# Mutating a minibinder against a mycobacterial cellulose-binding domain-containing protein

The target is a cellulose-binding domain-containing protein from the Mycobacterium ulcerans group, possibly just one domain of it.

Target sequence: MLNGESCTSAPDLAPASAPPPPSADDAAATLAVISQWNTGFVANYEIANTGSTALDGWKLEFDLPADESVTRAWSSKLSKTGTHYVLTPESYNTTIAPGSSGTVGFQAAQTSTYSAPANCQLNGKTCGDGPAPTASVRH

Starting binder sequence: LIEEIYEKFKDDFKRMREALKEMKEQGNKNAEKFRRFFYKLFYKEAKKNGLSEKEVKELFKKFEKEFAQ

Computed backbone of the complex, before any changes:
């Protein structure tokens, strides 16, 4: 997937351009916390494909603070490097059709107060859930 | 079609059931809300894989029977 052109960069560069990732130009991921308790939480990311072509192969990345850790994921395969987490598709949700969305969920442990995932990226692009999301205003 | 989807989902469903069991063993009162979230999630994914609403209900009954032991 990422072999179209070799513009992979260091972490502090926006991975913009080279060839666009397939079907990623109108995709966004939105976090929702489903349940919280004193030792953990459950959340999902809804990965929406608002574009006109299928999103075939997605990769969702985010960071958690060191006192939180994803312990289980569903509808996705979980990978971890330090405090960085990567969710990739299962066999049944690799492709998200145009105008459709996929939902991936995870359970996280926490040893102190809840802190939301940070630095969310979908196929190397910001998920649109940051402090100023592109898809919505602050109301 | 249900059998193919069952095989695709069963590992995820197993992981979800293990999480629910752990939450219940810890006395977590949010386990039922979590369970409803899981089933809603799998419902959406099953529909995208071509199952009708009736077939999704049959799929969930099959999972419940499998893990009732």
């Amino acid at each position: 997937m990422l072999n179209g052109e070799s513009c992979t960069s260091a972490p502090d560069l926006a991975p913009a351009s080279a060839p666009p990732p397939p079907s990623a130009d109108d995709a966004a991921a939105t976090l929702a916390v489903i349940s919280q308790w004193n030792t953990g939480f459950v959340a999902n990311y809804e990965i929406a494909n608002t574009g006109s072509t299928a999103l075939d192969g997605w990769k969702l990345e985010f960071d958690l603070p060191a006192d939180e850790s994803v312990t289980r994921a569903w509808s996705s395969k979980l990978s971890k490097t330090g405090t960085h987490y990567v969710l990739t598709p299962e066999s049944y949700n690799t492709t998200i059709a145009p105008g459709s969305s996929g939902t991936v969920g995870f359970q996280a442990a926490q040893t102190s107060t809840y802190s939301a995932p940070a630095n969310c990226q979908l196929n190397g692009k910001t998920c649109g859930d940051g402090p100023a999301p592109t898809a919505s205003v602050r109301h | 079609l249900i059998e193919e989807i069952y095989e695709k989902f069963k590992d995820d469903f197993k992981r979800m059931r293990e999480a629910l069991k752990e939450m219940k063993e810890q006395g977590n009162k949010n386990a039922e809300k979590f369970r409803r979230f899981f089933y809603k999630l799998f419902y959406k994914e099953a529909k995208k894989n071509g199952l009708s609403e009736k077939e999704v209900k049959e799929l969930f009954k099959k999972f419940e029977k499998e893990f009732a032991q």

The site consists mostly of target strands, which carry I34, S35, W37, V42, R72, W74 and T103, with S75 and Y92 in loops. The 69-residue binder meets it with two helices and the loop between them. All structures here are models, so every effect on binding is a prediction, not a measurement. Each variant is made from the best design so far and compared with it.

## K33Q

Binder K33, in helix 2, only grazes target I34 and S35. Would a neutral glutamine do more?

Predicted affinity is about the same, and K33 stays. The glutamine hydrogen bonds to the backbone of target I34, but a bond at the rim may do little more than replace one to water.

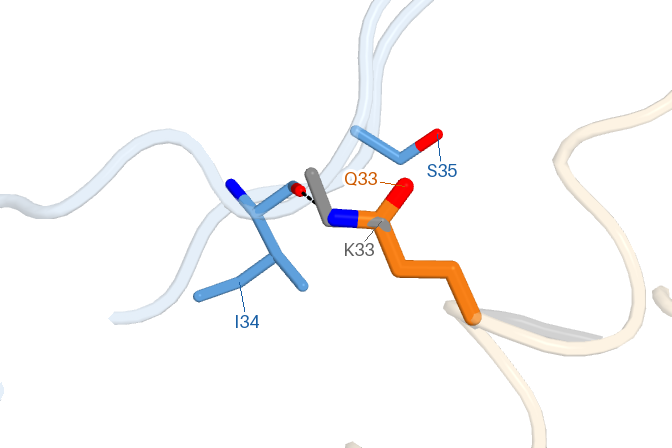
K33Q beside target I34 and S35, with the old side chain gray, the new one orange and target residues blue. Here and below, any dashes link polar atoms that lie close in one sampled model; the discussion ignores those that don't recur across predictions.

## F38L

Binder F38, in helix 2, rests against target W74. Does it matter that this side chain is aromatic?

The calculation has no real preference, so F38 remains. Leucine also packs against target W74, suggesting that nonpolar contact matters more here than a ring.

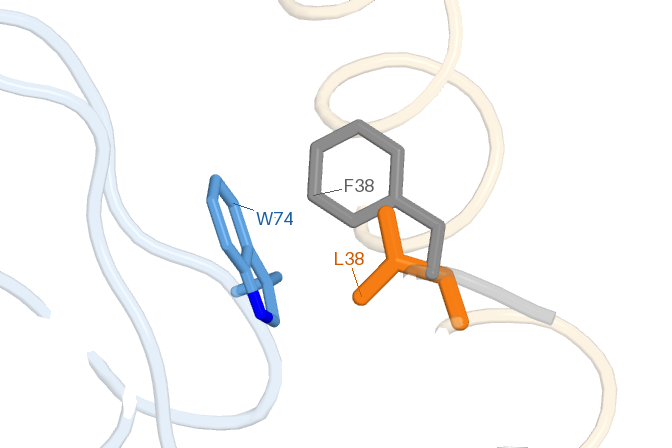
F38L with target W74.

## F34M

Binder F34, also in helix 2, lies against target V42 and W74. What happens with a flexible methionine?

The modelled interaction hardly changes, and the mutation is set aside. Methionine keeps target V42 and trades W74 for I34, while binder F37 loses its contact with that isoleucine. One hydrophobic arrangement seems to stand in for another.

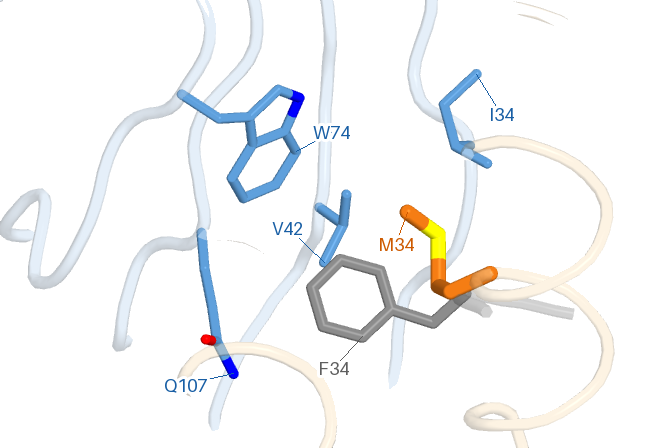
F34M among target I34, V42, W74 and Q107.

## F34L, L41I and K48M

Along binder helix 2, F34 touches target V42 and W74, L41 packs against target T103, and K48 hydrogen bonds to the backbone of target S101. How do three aliphatic replacements fare?

Together they leave predicted affinity about level, and none is kept. Binder L34 retains only target V42, I41 still meets T103, and M48 merely brushes S100 and S101. The lost contacts may be minor, or the mutations may offset one another.

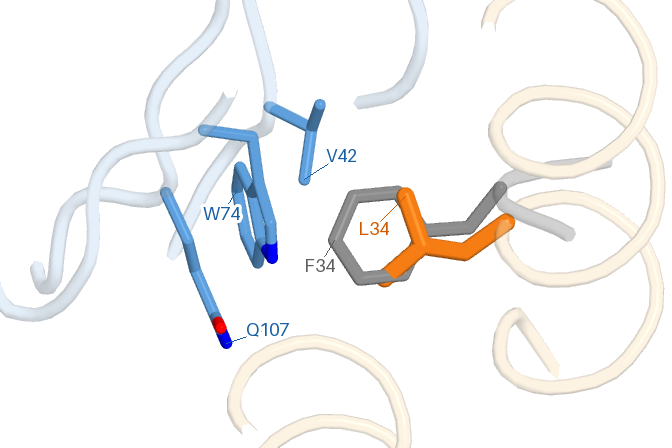
F34L with target V42, W74 and Q107.

## L41Q

Binder L41 offers target T103 a purely nonpolar surface. What does an amide do in its place?

It is predicted to improve binding, and Q41 is carried forward. Glutamine still packs against target T103 and adds hydrogen bonds to that residue's backbone and to target S75. It probably satisfies polar groups that leucine could only cover.

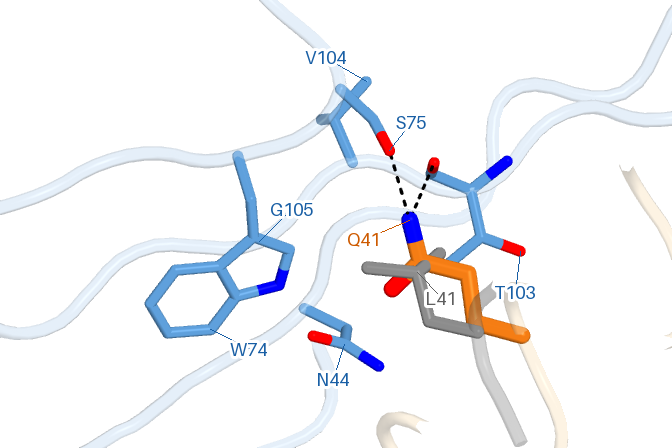
L41Q near target W74, S75 and T103.

## Q26K and E45Q

Binder Q26, in helix 1, hydrogen bonds to target W37, and E45, in helix 2, leans on target Y92. What follows when both mutations make the binder more positive?

The modelled interaction gets weaker, so both are dropped. Binder Q45 still packs on target Y92, but K26 finds no lasting partner, and Q41 exchanges its bonds to target S75 and the T103 backbone for one to the T103 side chain. Lysine cannot accept a hydrogen bond from tryptophan, which may contribute, though neither mutation is tested alone.

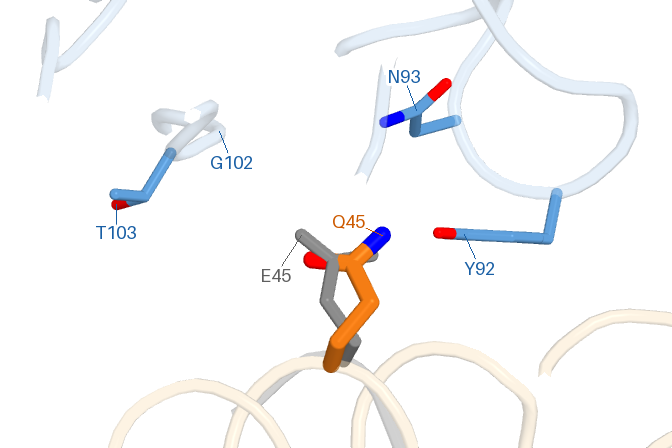
E45Q near target Y92, N93 and T103.

## Q41R

Binder Q41 bridges target S75 and T103. Can a longer, charged arginine do the same job?

The calculation disfavors it, and Q41 stays. The model cannot place this variant with confidence, so there are no reliable contacts to explain the result.

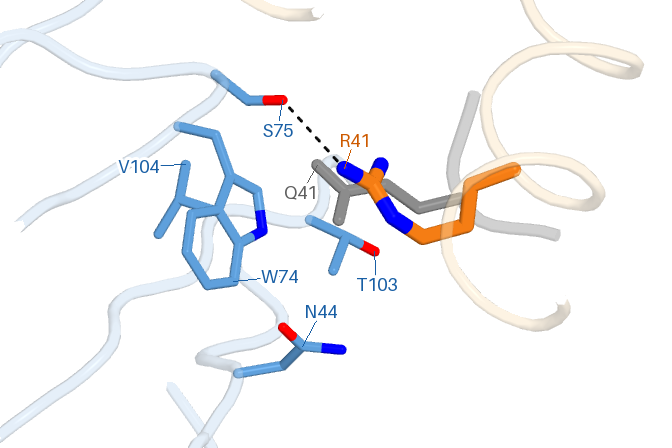
Q41R near target W74, S75 and T103.

## N28A

Binder N28, in the loop between the helices, sits against target W37. What if it is trimmed to alanine?

Predicted affinity is higher, and A28 joins the design. Alanine still touches target W37, while binder M23 gains packing on target V42 and the backbone of binder K29 bonds to target S35. The smaller side chain probably lets the loop settle closer.

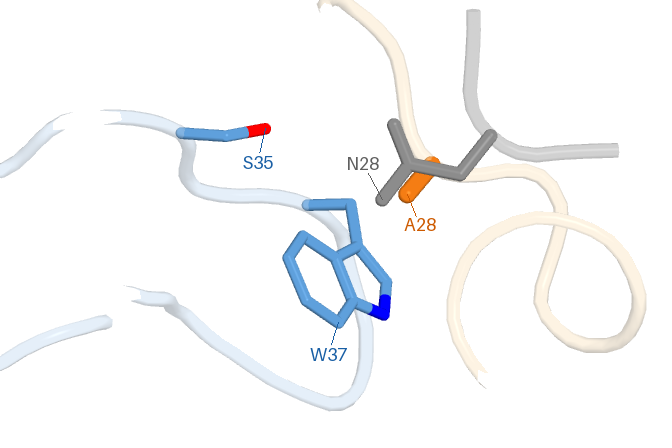
N28A beside target S35 and W37.

## E22D, K29P and A68G

Binder E22, in helix 1, forms a salt bridge with target R72 and a hydrogen bond with Q107. In the loop, binder K29 bonds through its backbone to target S35, while A68, near the binder's end, has no steady contact. What comes of changing all three?

The combination is favored by the calculation, and all three are kept. Binder D22 preserves the glutamate's interactions and adds packing on target Q107. Binder P29 keeps the backbone bond and packs against target W37, its neighbor N30 gains a bond to the backbone of target I34, and G68 stays out of contact. Proline may steady the loop, but the credit cannot be divided.

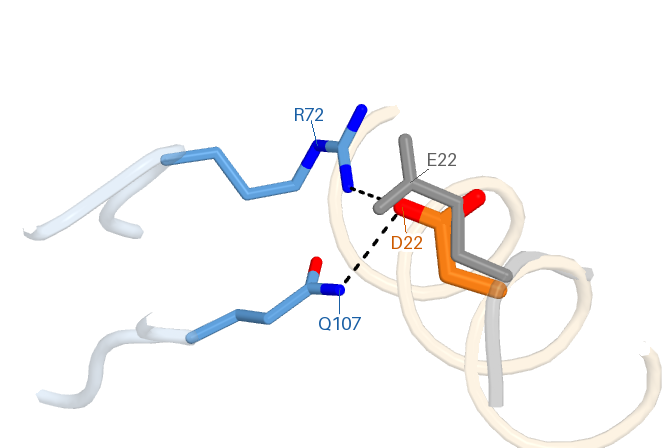
E22D with target R72 and Q107.

## A19E

Binder A19, in helix 1, is tucked against target W74 and Q107, close to R72. How does an acid fare there?

The modelled interaction gets much weaker, and alanine stays. Glutamate does form a salt bridge with target R72, but binder D22 loses its hold on target Q107 and binder E18 stops packing on R72. A third acid probably crowds its neighbors, and partly burying a charge is costly.

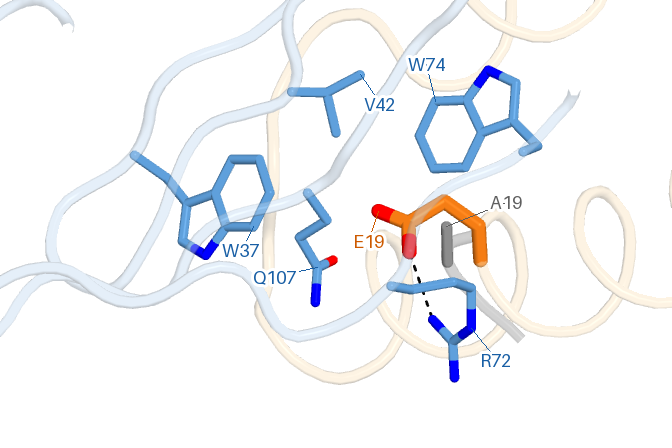
A19E among target W37, V42, R72, W74 and Q107.

## K44R and K48R

In helix 2, binder K44 has no steady partner, and K48 now only skims target S101. Does it matter which basic side chain they carry?

The arginine pair is predicted to improve binding and is carried forward. Binder R48 hydrogen bonds to target S100 and the backbone of S101, while R44 remains unengaged. That points to the reach and multiple donors of R48, although it is not tested separately.

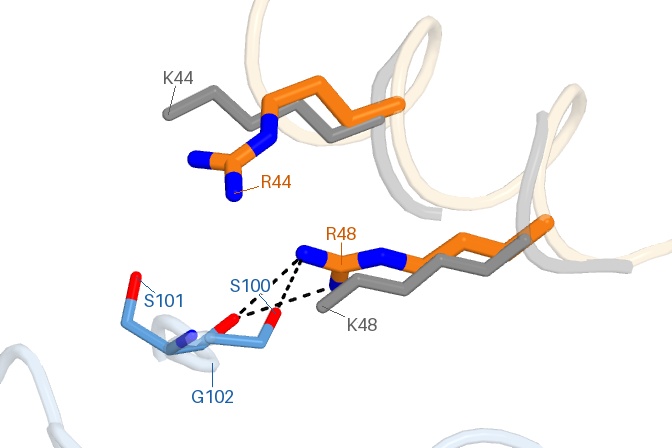
K48R and K44R with target S100, S101 and G102.

## K8R, N30S and F34Y

Binder K8, in helix 1, lies on target Y92, N30 bonds to the backbone of target I34, and F34 covers target V42 and W74. What do three chemically conservative swaps add up to?

Predicted affinity is far lower, and none is adopted. Binder R8 keeps its packing, and Y34 adds contact with target I34 and a hydrogen bond to W74, but S30 loses the backbone bond. Binder D22 also lets go of target Q107, and Q41 of target S75. The shortened loop residue or a hydroxyl in a hydrophobic patch could be responsible.

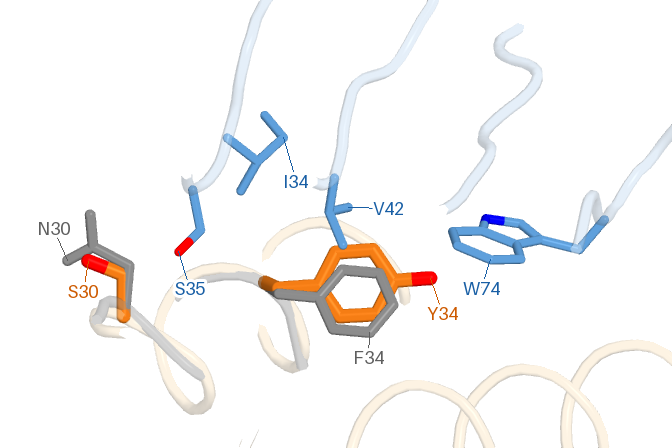
F34Y and N30S with target I34, S35, V42 and W74.

## D22N, N30A and R44L

Binder D22 engages target R72 and Q107, N30 holds the backbone of target I34, and R44 has no regular partner. What happens when two charges and the loop's amide are removed?

This is predicted to impair binding severely, and the variant is discarded. Binder N22 keeps target Q107 but cannot form the salt bridge, A30 gives up the backbone bond, and L44 makes no steady contact. Binder Q41 also loses its bonds to target S75 and the T103 backbone. These polar losses plausibly add up, in unknown shares.

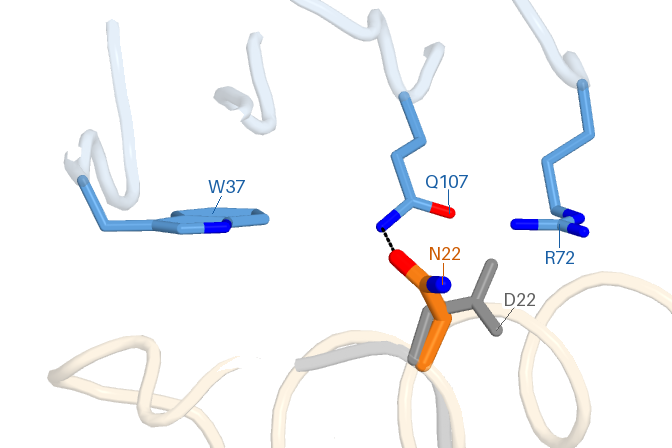
D22N near target W37, R72 and Q107.

## R15N and Q41H

Binder R15, in helix 1, now lightly touches target R72, A73, W74 and E90, while Q41 links target S75 and T103. How do asparagine and histidine compare?

The calculation strongly disfavors the pair, so neither is kept. Binder N15 bonds to the backbone of target A73, and H41 keeps the S75 bond but misses the T103 backbone. Binder E18 loses a salt bridge with target R72, and binder F38 and F42 come off target W74 and Y92, respectively. Either mutation might have disturbed how the helices sit.

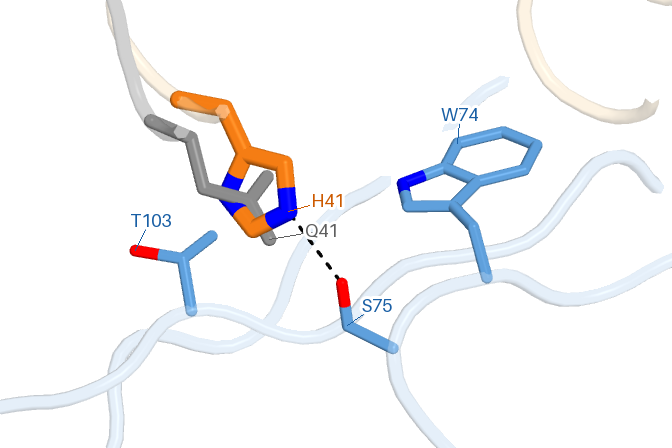
Q41H with target W74, S75 and T103.

## Q41R and R48T

Binder Q41 bonds to target S75 and the T103 backbone, and R48 to target S100 and the S101 backbone. What does arginine at 41 do alongside threonine at 48?

The modelled interaction is much weaker, and both mutations are dropped. Binder R41 reaches target S75 and packs on T103 but, like histidine, lacks the backbone bond. Binder T48 seems too short to reach the serines, and binder F42 leaves target Y92. Both mutations may contribute.

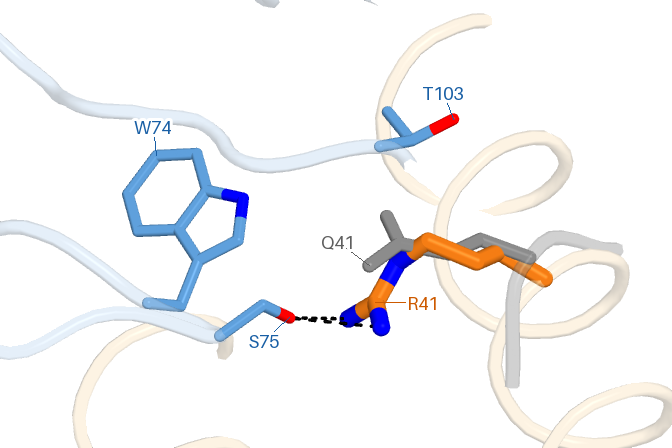
Q41R with target W74, S75 and T103.

## F38M

Binder F38 still packs against target W74. Can methionine fill the role?

Predicted affinity is lower, so F38 stays. Methionine makes no steady target contact, and binder F37 and F42 lose their packing on target I34 and Y92, respectively. Since leucine held the tryptophan in an earlier design, a ring or branched shape may suit this spot better than a flexible chain.

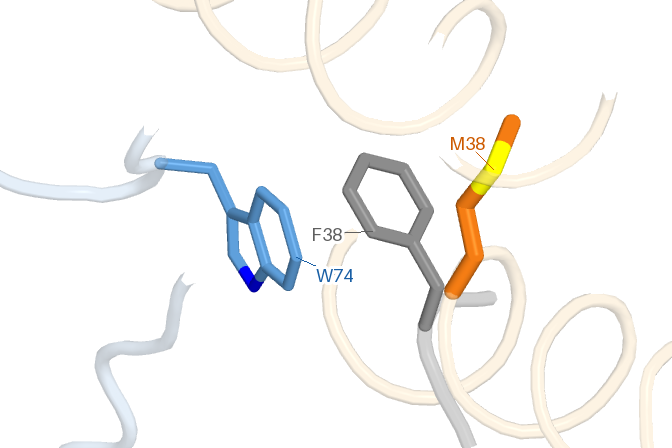
F38M with target W74.

## A28Y

Binder A28 meets target W37 with just a methyl group. What would an aromatic ring do against that tryptophan?

It is predicted to impair binding greatly, and A28 is retained. Tyrosine packs on target W37, but binder P29 loses its backbone bond to target S35, and packing on target R72 and Q107 also suffers. Bulk probably pushes the loop away, consistent with alanine being favored over asparagine.

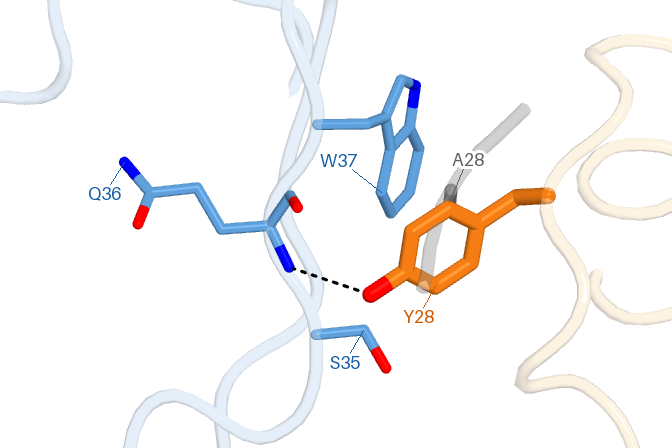
A28Y beside target S35, Q36 and W37.

## D12Y

Binder D12, in helix 1, packs on target W74 and hydrogen bonds to Y92 and the S75 backbone, but lies near the like charge of target E90. How does an uncharged tyrosine compare?

The calculation disfavors it by a wide margin, and D12 stays. Tyrosine keeps only the packing on target W74, and binder A19, Q41 and F42 lose contacts as well. The compact aspartate's hydrogen bonds appear to outweigh any repulsion, and the ring may be too large.

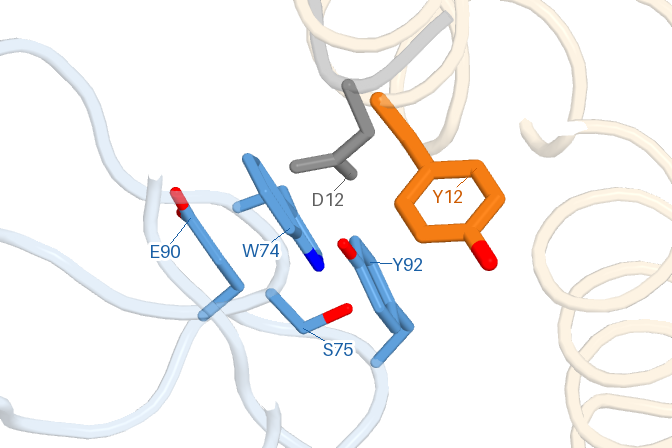
D12Y among target W74, S75, E90 and Y92.

## The resulting design

The best design overall carries E22D, N28A, K29P, L41Q, K44R, K48R and A68G. Its predicted affinity is far higher than that of the starting binder, and its interface is modelled with confidence.

Final sequence: LIEEIYEKFKDDFKRMREALKDMKEQGAPNAEKFRRFFYKQFYREAKRNGLSEKEVKELFKKFEKEFGQ

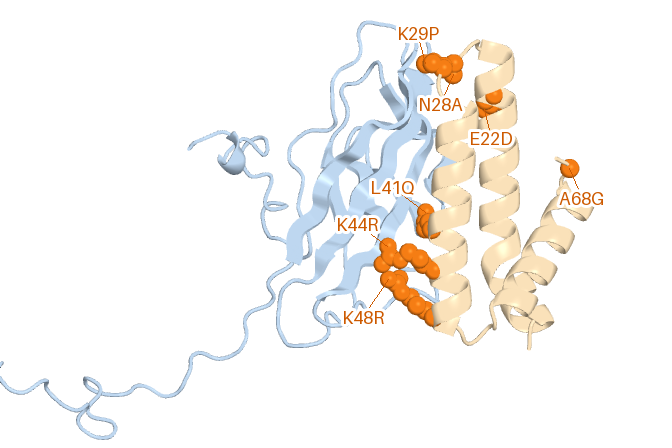
The whole final complex, with the target pale blue, the binder pale orange and side chains that differ from the start as orange spheres.

## What this target wants

The predictions favor nonpolar cover for target V42 and W74 from binder positions 34 and 38. Phenylalanine serves at both, with methionine tolerated at 34 and leucine at 38. Binder 19 and 28 do best as alanine, against target W74 and W37, and the loop's P29 and N30 hold target S35 and I34.

Around this core, the calculation favors polar side chains of the right length: aspartate at binder 12 for target S75 and Y92, and glutamine at 41 for target S75 and the T103 backbone. With less certainty, because they were changed only in combinations, it favors an acid at binder 22 for target R72, glutamine at 26 for target W37, and arginine at 48 for target S100 and S101.

The modelled results argue against tyrosine at binder 12 or 28, glutamate at 19, methionine at 38 and arginine at 41. They also warn against judging a mutation by the contact it adds, since a new salt bridge or hydrogen bond can come with lower predicted affinity when neighboring residues lose theirs.